Designing a minibinder against a GntR-type protein

This site poses a mixed chemical problem: greasy side chains lie beside loops whose exposed backbone and charges need either water or a polar partner. It belongs to an HTH GntR-type domain-containing protein from Listeriaceae, and the binder is a helical protein of 85 residues. All structures and effects on binding described here are computed, not measured.

Target sequence: MYTLDSQSHVPIYEQIVGLIRSYCISGILQPGEKLMSVREMSTHLLVNPNTVGKAYKELERLGIIETKLGRGSYVAYASDNRPNEEALALFRRNLEELVLEANYLRIEEQELQNFVKQHYRSLEGENR

Starting binder: SLRAELARAFRIYVRGLRETYENFQRRFRRLRREEREAVARGASEEEVQAVRNRIVAAIRETLILFSLLGPLYERRVKRLIKRHQ

In silico complex, binder last:
């Protein structure tokens, strides 16, 4: 989700995590790029530096960024061709929630599979 | 080539702006609907103003994200130019 919403029940640090993750997935942030410092990001987002720092620590735990002591934080590469296990666990939990919502809305399994297939095809066309 | 990489970086930046704006539009339409419904049911001035304050916050937060995307793009461009020199 590419939004910040101060009125959301989701803690702002979690929203920043989601924002940066989305930027990495979409290519707005590329692997190996140096992130703004916590203070620079805090200035741009108008969010307390401690909150941004908490978000950066969570992104590091998820393997999305890497902090190089004395040099700052960088977007991690796709971890040597293997995803971070914690990031996969988060992805699986989100997928489980999505399936529960789909079931509640009476979206059949085949329909959901078709949506996934269409989206992968869209990603292939975008990369070409 | 540097030209191709710069063109791609620009397209990604423009897409980021578009997606940010589209998310704002969805949020804005929802909040405008909430405002109209509150007025229609006779909600207090305080309740209606709270929804209007959320609309103002949505605009402010969208502008914050626009102001972040520009510097991210500029940093990318500078890095690409430096790597090709």
């Amino acid at each position: 989700m590419y939004t910040l919403d101060s009125q959301s029940h989701v803690p702002i640090y979690e929203q920043i995590v989601g924002l940066i993750r989305s930027y990495c997935i979409s290519g707005i942030l590329q692997p190996g790029e140096k992130l703004m410092s916590v203070r620079e990001m805090s200035t741009h987002l108008l969010v307390n530096p401690n909150t941004v720092g908490k978000a950066y620590k969570e992104l590091e735990r998820l393997g999305i960024i890497e902090t190089k002591l004395g040099r700052g934080s960088y977007v991690a590469y796709a971890s040597d061709n293997r995803p971070n296990e914690e990031a996969l666990a988060l992805f699986r939990r989100n997928l489980e929630e999505l399936v529960l919502e789909a079931n509640y809305l009476r979206i059949e399994e085949q329909e959901l599979q078709n949506f996934v297939k269409q989206h992968y095809r869209s990603l292939e066309g975008e990369n070409r | 080539s540097l030209r191709a990489e710069l063109a791609r970086a620009f397209r990604i930046y423009v897409r980021g702006l578009r997606e940010t704006y589209e998310n704002f539009q969805r949020r804005f339409r929802r909040l405008r609907r909430e405002e109209r419904e509150a007025v229609a049911r006779g909600a207090s001035e305080e309740e209606v103003q709270a929804v209007r304050n959320r609309i103002v916050a949505a605009i402010r937060e969208t502008l914050i994200l626009f102001s972040l995307l520009g510097p991210l793009y500029e940093r990318r461009v500078k890095r690409l130019i430096k790597r090709h020199q």

The binder's second helix lays Ile64, Leu65, Leu68, Leu69 and Leu72 across a patch that includes the target's Leu19, Tyr23, Met36, Met41 and Leu45. Polar side chains from both helices meet the target's N-terminal segment and its loop around Ile28. The starting binder is the first lead, and each candidate is made from the current lead and compared with it.

Would one anticipate weaker binding with I12Y and S67Q? Yes, far weaker binding is predicted. Binder Ile12 rests against target Ile28, while binder Ser67 only grazes target His44. Both replacements are larger and may crowd the interface, but the candidate has no reliable bound structure in which to check.

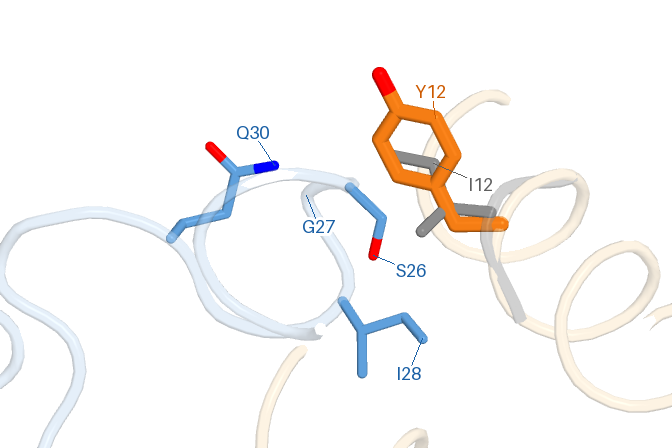
I12Y is overlaid on the earlier pose, with the old side chain gray, the new one orange, and target Ser26, Gly27, Ile28 and Gln30 blue. These views use one predicted model apiece and draw its polar contacts as dashes; the text goes by what most predictions agree on, which may be fewer bonds.

Do N23D and R83E compromise predicted binding? No, they strengthen it, and this candidate becomes the current lead. Binder Asn23 touched target Thr3; the aspartate keeps that contact, reaches target Met1 and hydrogen-bonds to the backbone of target Tyr2. A carboxylate suits exposed backbone NH groups, which may explain the gain. Binder position 83 makes no lasting contact in either form, though its charge reversal could contribute.

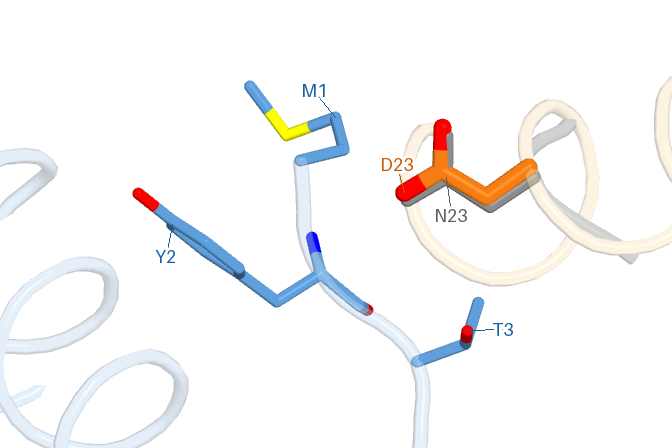
N23D is shown beside target Met1, Tyr2 and Thr3.

Is the candidate with G16M and L68I predicted to bind more tightly than the current lead? No, far less tightly, and it cannot be placed with confidence. Binder Gly16 lies just within reach of target Ile28, and binder Leu68 nestles against target Met36, Met41 and His44. Methionine may need room that is unavailable, or isoleucine's branch near the backbone may spoil the fit.

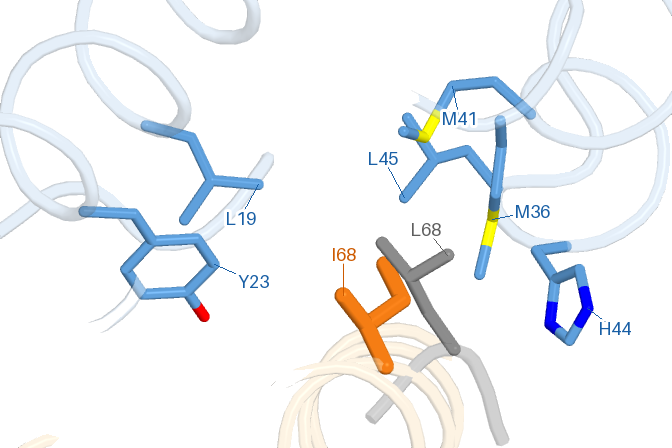
L68I is shown among target Tyr23, Met36, Met41 and His44.

If the current lead acquires V48I and E61D, which way does predicted binding move? Upward, and both substitutions are carried forward. Binder Asp61 keeps the glutamate's hydrogen bonds to target Ser6 and no longer presses against target Asp5, although the like charges remain close. Binder Ala57 now meets target Gln7, suggesting that the shorter acid lets the loop settle closer. Binder position 48 stays outside the interface.

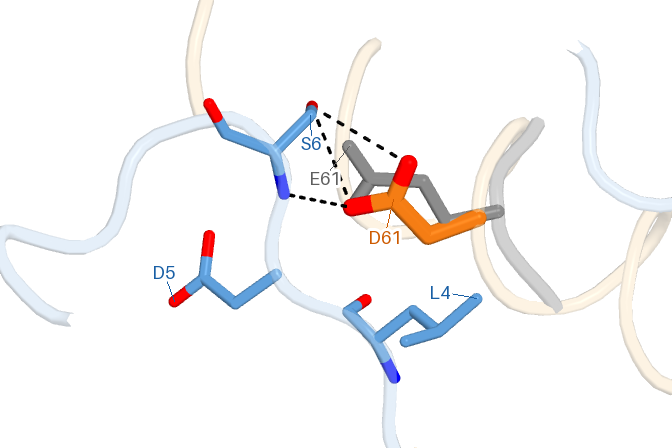
E61D is shown with target Leu4, Asp5 and Ser6.

Would one expect R27Q with A58L to bind less well? Yes, weaker binding is expected. Binder Arg27 forms a salt bridge with target Asp5 and a hydrogen bond to the backbone of target Leu4, whereas glutamine merely brushes target Thr3. Binder position 58 gains no steady contact, so the lost arginine interactions are the likelier cause.

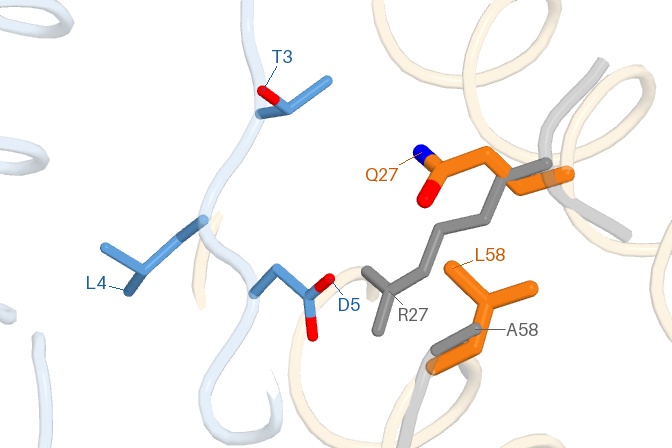
R27Q and A58L are shown with target Thr3, Leu4 and Asp5.

Do D23W and I64V compromise binding in the model? Yes, severely, and no dependable complex emerges. Tryptophan cannot accept the hydrogen bonds that binder Asp23 takes from the backbone of target Met1 and Tyr2. Valine shortens binder Ile64, which leans on target Leu45 and Leu46. Either loss could matter.

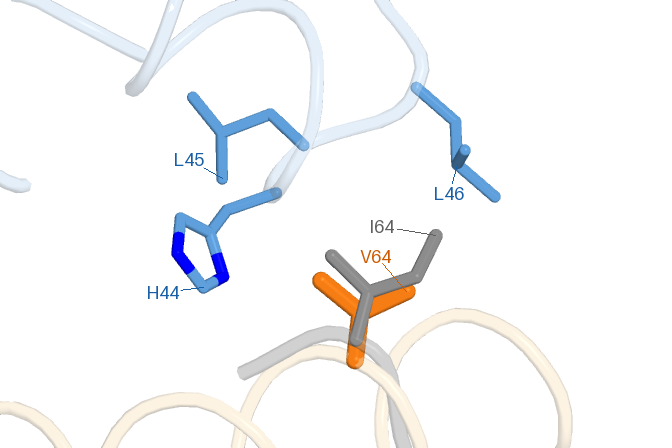
I64V is overlaid on the earlier pose beside target His44, Leu45 and Leu46.

Do A57Q and D61Y give tighter predicted binding? No, it is much looser. Binder Tyr61 still lies along target Leu4, Asp5 and Ser6, but without the aspartate's hydrogen bonds. Binder position 57 loses target Gln7, and binder Leu65 loses target Leu4. Bulk appears to be a poor replacement for polar pairing at this loop.

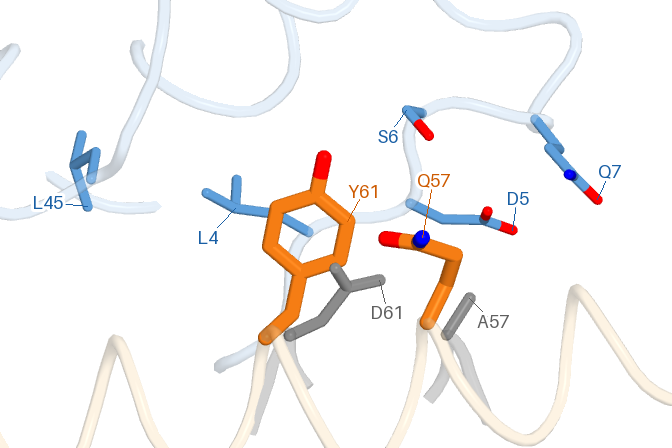
D61Y and A57Q are shown with target Leu4, Asp5, Ser6 and Gln7.

Suppose the current lead takes on L69I and R75L: where does predicted binding go? Steeply downward. Binder position 69 keeps target Tyr23 but lets go of target Ile28. Binder Arg75 hydrogen-bonds to the backbone of target Lys34 and Leu35 and lies against target Met36, and leucine does none of this. New nonpolar contacts from binder Leu68 and Leu72 apparently fail to compensate.

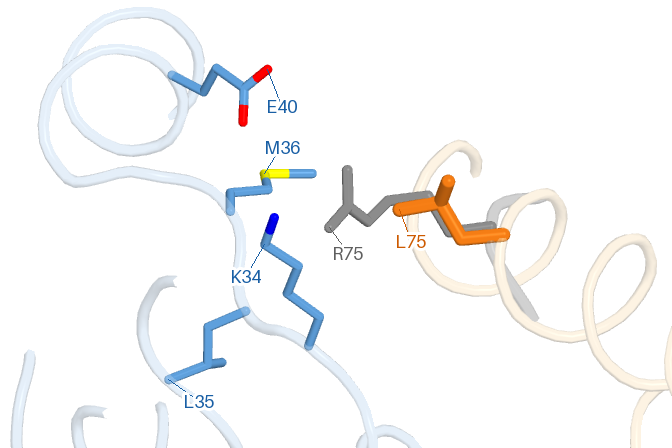
R75L is shown with target Lys34, Leu35, Met36 and Glu40.

Should one anticipate a loss of binding from E19K and R75K? Yes, a large loss is anticipated. Binder Lys75 trades arginine's backbone hydrogen bonds for a salt bridge with target Glu40. Binder Lys19 bonds to the backbone of target Tyr2 but lacks the glutamate's packing there. Binder Asp23, Leu65 and Leu69 also shed contacts, so the new polar pairs may come at the expense of overall fit.

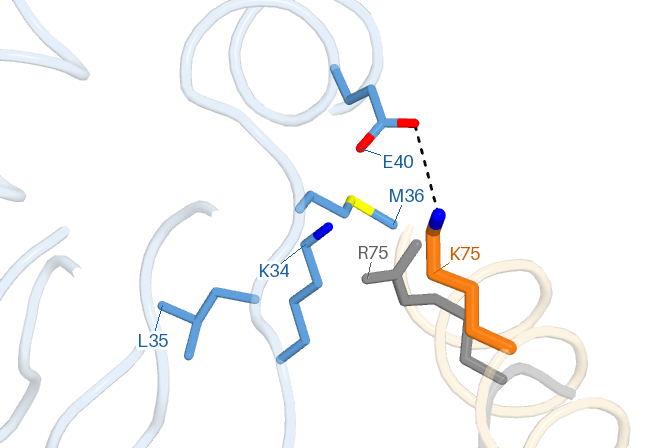
R75K is shown with target Lys34, Leu35, Met36 and Glu40.

Is predicted binding compromised by E19M and L68F? Yes, it weakens. Binder Phe68 adds target Tyr23 and Leu45 to the leucine's partners, but binder Leu65, Leu69 and Leu72 lose target Leu19, Ile28 and Tyr23, respectively. Binder Met19 touches target Tyr2 and Ser26 without the glutamate's hydrogen bond. This pairing cannot show which substitution is responsible.

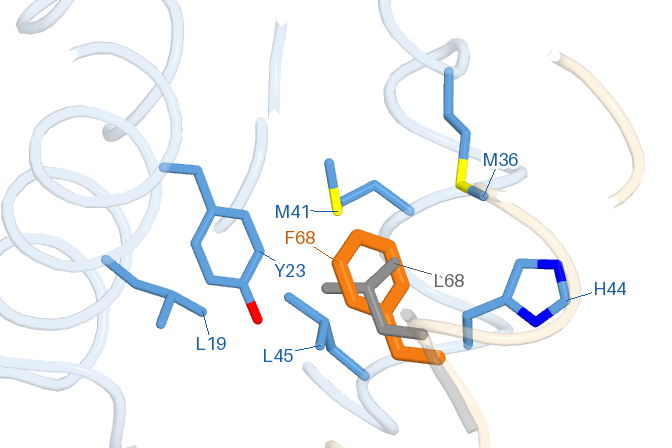
L68F is shown among target Tyr23, Met36, Met41, His44 and Leu45.

Is the candidate with L72I and R76A modelled to hold the target more tightly? No, far less tightly, with no trustworthy placement. Binder Leu72 sits against target Tyr23 and Met36. Binder Arg76 bonds to the backbone of target Gly27 and Ile28 and pairs with target Glu33. Alanine cannot supply those polar links, and isoleucine may also disturb the packing.

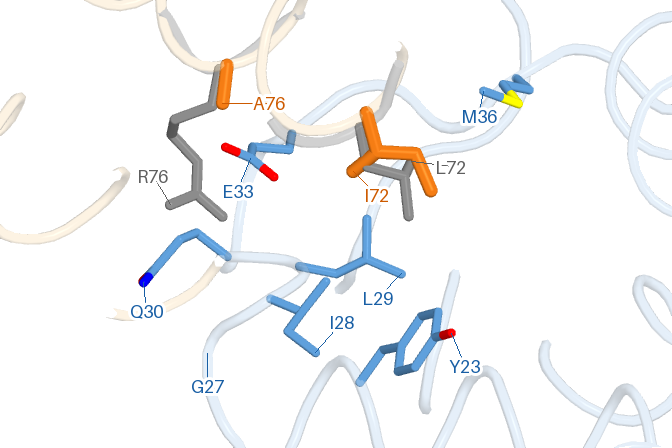
L72I and R76A are overlaid on the earlier pose near target Tyr23, Gly27, Ile28, Glu33 and Met36.

With D23M and S67Q, which direction would binding be expected to take? Sharply downward, and the bound arrangement becomes uncertain. Methionine removes the binder carboxylate that holds the target's N-terminal backbone. S67Q, beside target His44, has now appeared in two poor candidates, but in neither does it act alone.

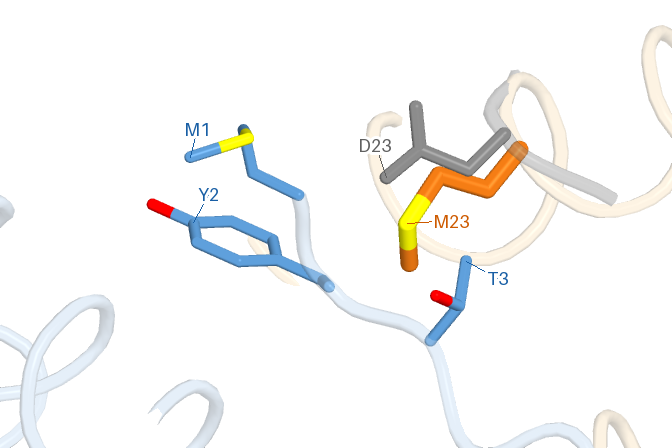
D23M is overlaid on the earlier pose beside target Met1, Tyr2 and Thr3.

Would one anticipate poorer binding from L65F and R76L? Yes, much poorer binding is predicted, without a credible complex. Binder Leu65 fits among target Thr3, Leu4 and Leu19, where a ring may be too large. Leucine at binder position 76 can make neither arginine's backbone hydrogen bonds nor its salt bridge.

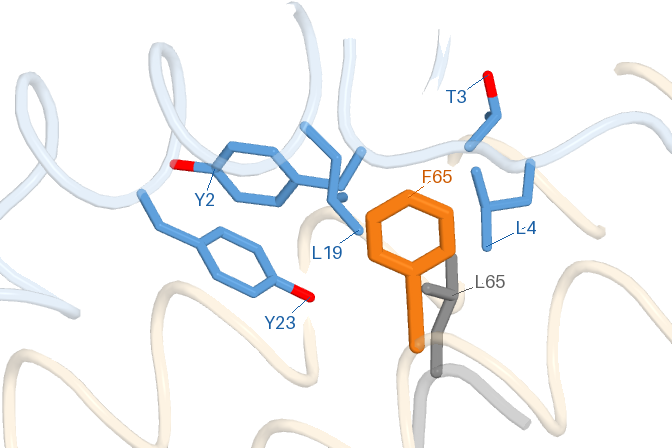
L65F is overlaid on the earlier pose among target Thr3, Leu4, Leu19 and Tyr23.

Do R27E and I64R harm computed binding? Yes, greatly, and the model settles on no clear arrangement. Glutamate at binder position 27 would face target Asp5 with a like charge in place of a salt bridge. Arginine at position 64 would bring charge against greasy target Leu45 and Leu46. Both are plausible penalties.

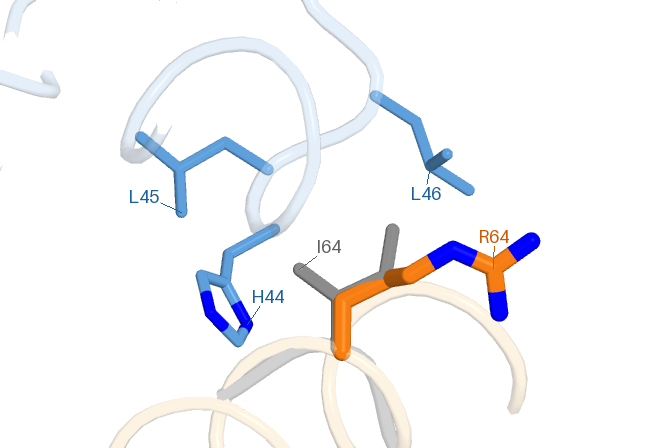
I64R is overlaid on the earlier pose beside target His44, Leu45 and Leu46.

Is tighter binding predicted for D61L with L69R? No, it is far weaker, and the binder's position is unresolved. Leucine cannot reproduce the hydrogen bonds from binder Asp61 to target Ser6, while arginine puts a charge where binder Leu69 meets target Tyr23 and Ile28. Each seems mismatched to its surroundings.

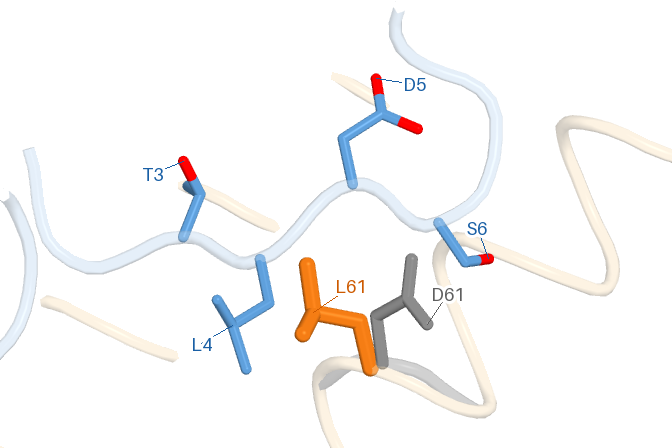
D61L is overlaid on the earlier pose near target Leu4, Asp5 and Ser6.

If the current lead acquires G16A and D23N, how does predicted binding shift? Far downward. Neither new residue keeps a steady target contact, so the aspartate's backbone bonds are gone, and binder Arg15, Glu19 and Arg27 lose interactions too. Since asparagine reached the target in the starting binder, the added methyl at position 16 may be displacing the first helix, though it is not tested alone.

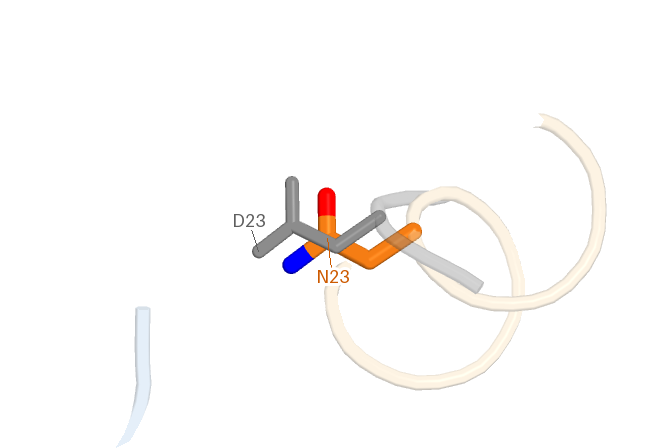
D23N is shown with the old binder overlaid on the new pose and no target residue near enough to draw.

Would one expect R3E and D61E to reduce binding? Yes, a reduction is expected. Binder Glu61 retains the bonds to target Ser6 but again presses on target Asp5, and binder Ala57 loses target Gln7. Binder position 3 has no stable contact either way. This mirrors the earlier E61D candidate and supports a preference for the shorter acid.

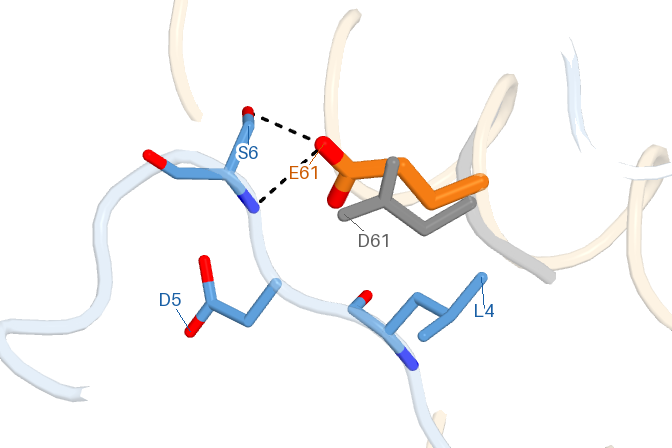
D61E is shown with target Leu4, Asp5 and Ser6.

Do L68F, P71V and Y73F compromise predicted binding? No, they improve it, and all three enter the current lead. Binder Phe68 keeps target Met36, Met41 and His44 and adds target Ile20, Tyr23 and Leu45, while binder Leu72 shifts from target Met36 to Leu29. Binder Val71 touches target His44 as proline did, and binder position 73 remains off the interface. Phenylalanine fared worse alongside E19M, so context seems to matter: keeping binder Glu19, or removing a helix-distorting proline, may let the ring pay off.

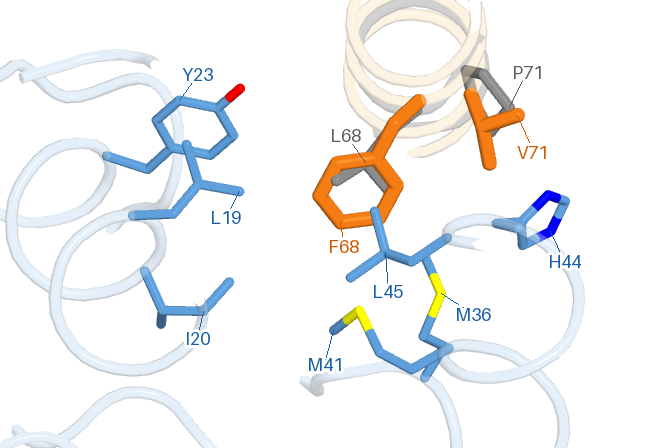
L68F and P71V are shown among target Ile20, Tyr23, Met36, Met41, His44 and Leu45.

Is the candidate with L72F and R75N predicted to bind more tightly than the current lead? No, less tightly. Binder Phe72 adds target Ile28 to the leucine's contacts, and binder Ser67 gains a hydrogen bond to target His44. However, binder Asn75 loses arginine's hold on target Lys34 and Met36, and binder Val71 leaves target His44. The losses presumably outweigh the gains.

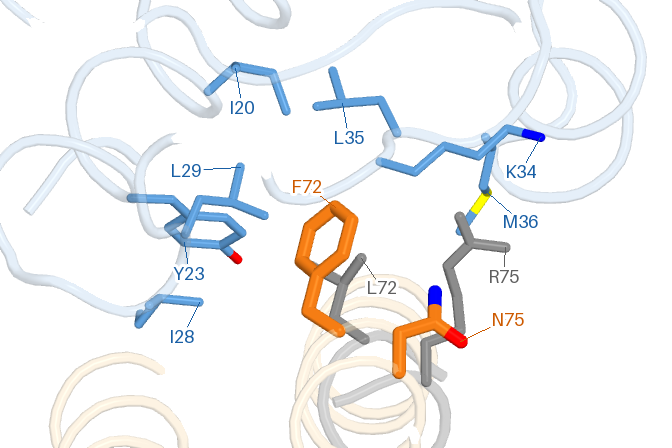
L72F and R75N are shown with target Tyr23, Ile28, Leu29, Lys34 and Met36.

The best design overall carries N23D, V48I, E61D, L68F, P71V, Y73F and R83E. It is predicted to bind far better than the starting binder, and its interface is modelled with confidence.

Final binder: SLRAELARAFRIYVRGLRETYEDFQRRFRRLRREEREAVARGASEEEIQAVRNRIVAAIRDTLILFSFLGVLFERRVKRLIKEHQ

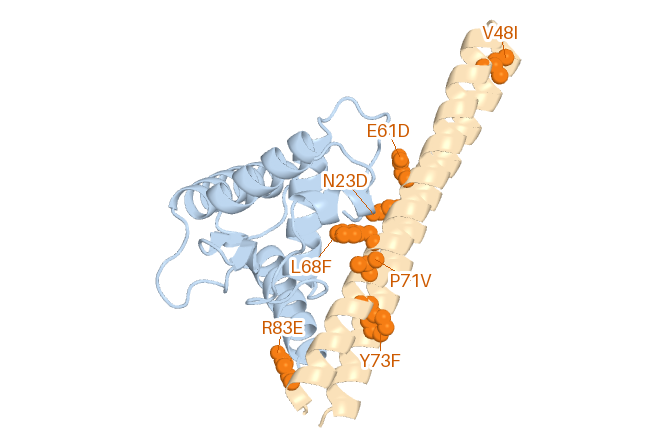
The final complex has the target in pale blue and the binder in pale orange, with side chains that differ from the start as orange spheres.

The predictions favor a nonpolar core on the binder's second helix: Ile64, Leu65, Leu69 and Leu72 around Phe68, which, in a design that also carries Val71 and Phe73, reaches from target Ile20 to Leu45. On the first helix, they favor keeping Ile12 against target Ile28 and glycine at position 16.

Around that core, they favor polar side chains matched to the target's loops. Binder Asp23 and Asp61 bond to the backbone at target Tyr2 and Ser6, binder Glu19 rests on target Tyr2, and binder Arg27 pairs with target Asp5. Binder Arg75 and Arg76 hold the backbone of the target loop from Gly27 to Lys34.

Because substitutions come in groups, individual roles remain inferences. With that caution, the predictions argue against charge in the core, extra bulk at binder positions 12, 16 and 65, glutamine at 67, and isoleucine in place of the core leucines. They most consistently disfavor giving up the backbone-binding aspartates and arginines, even when new contacts appear elsewhere.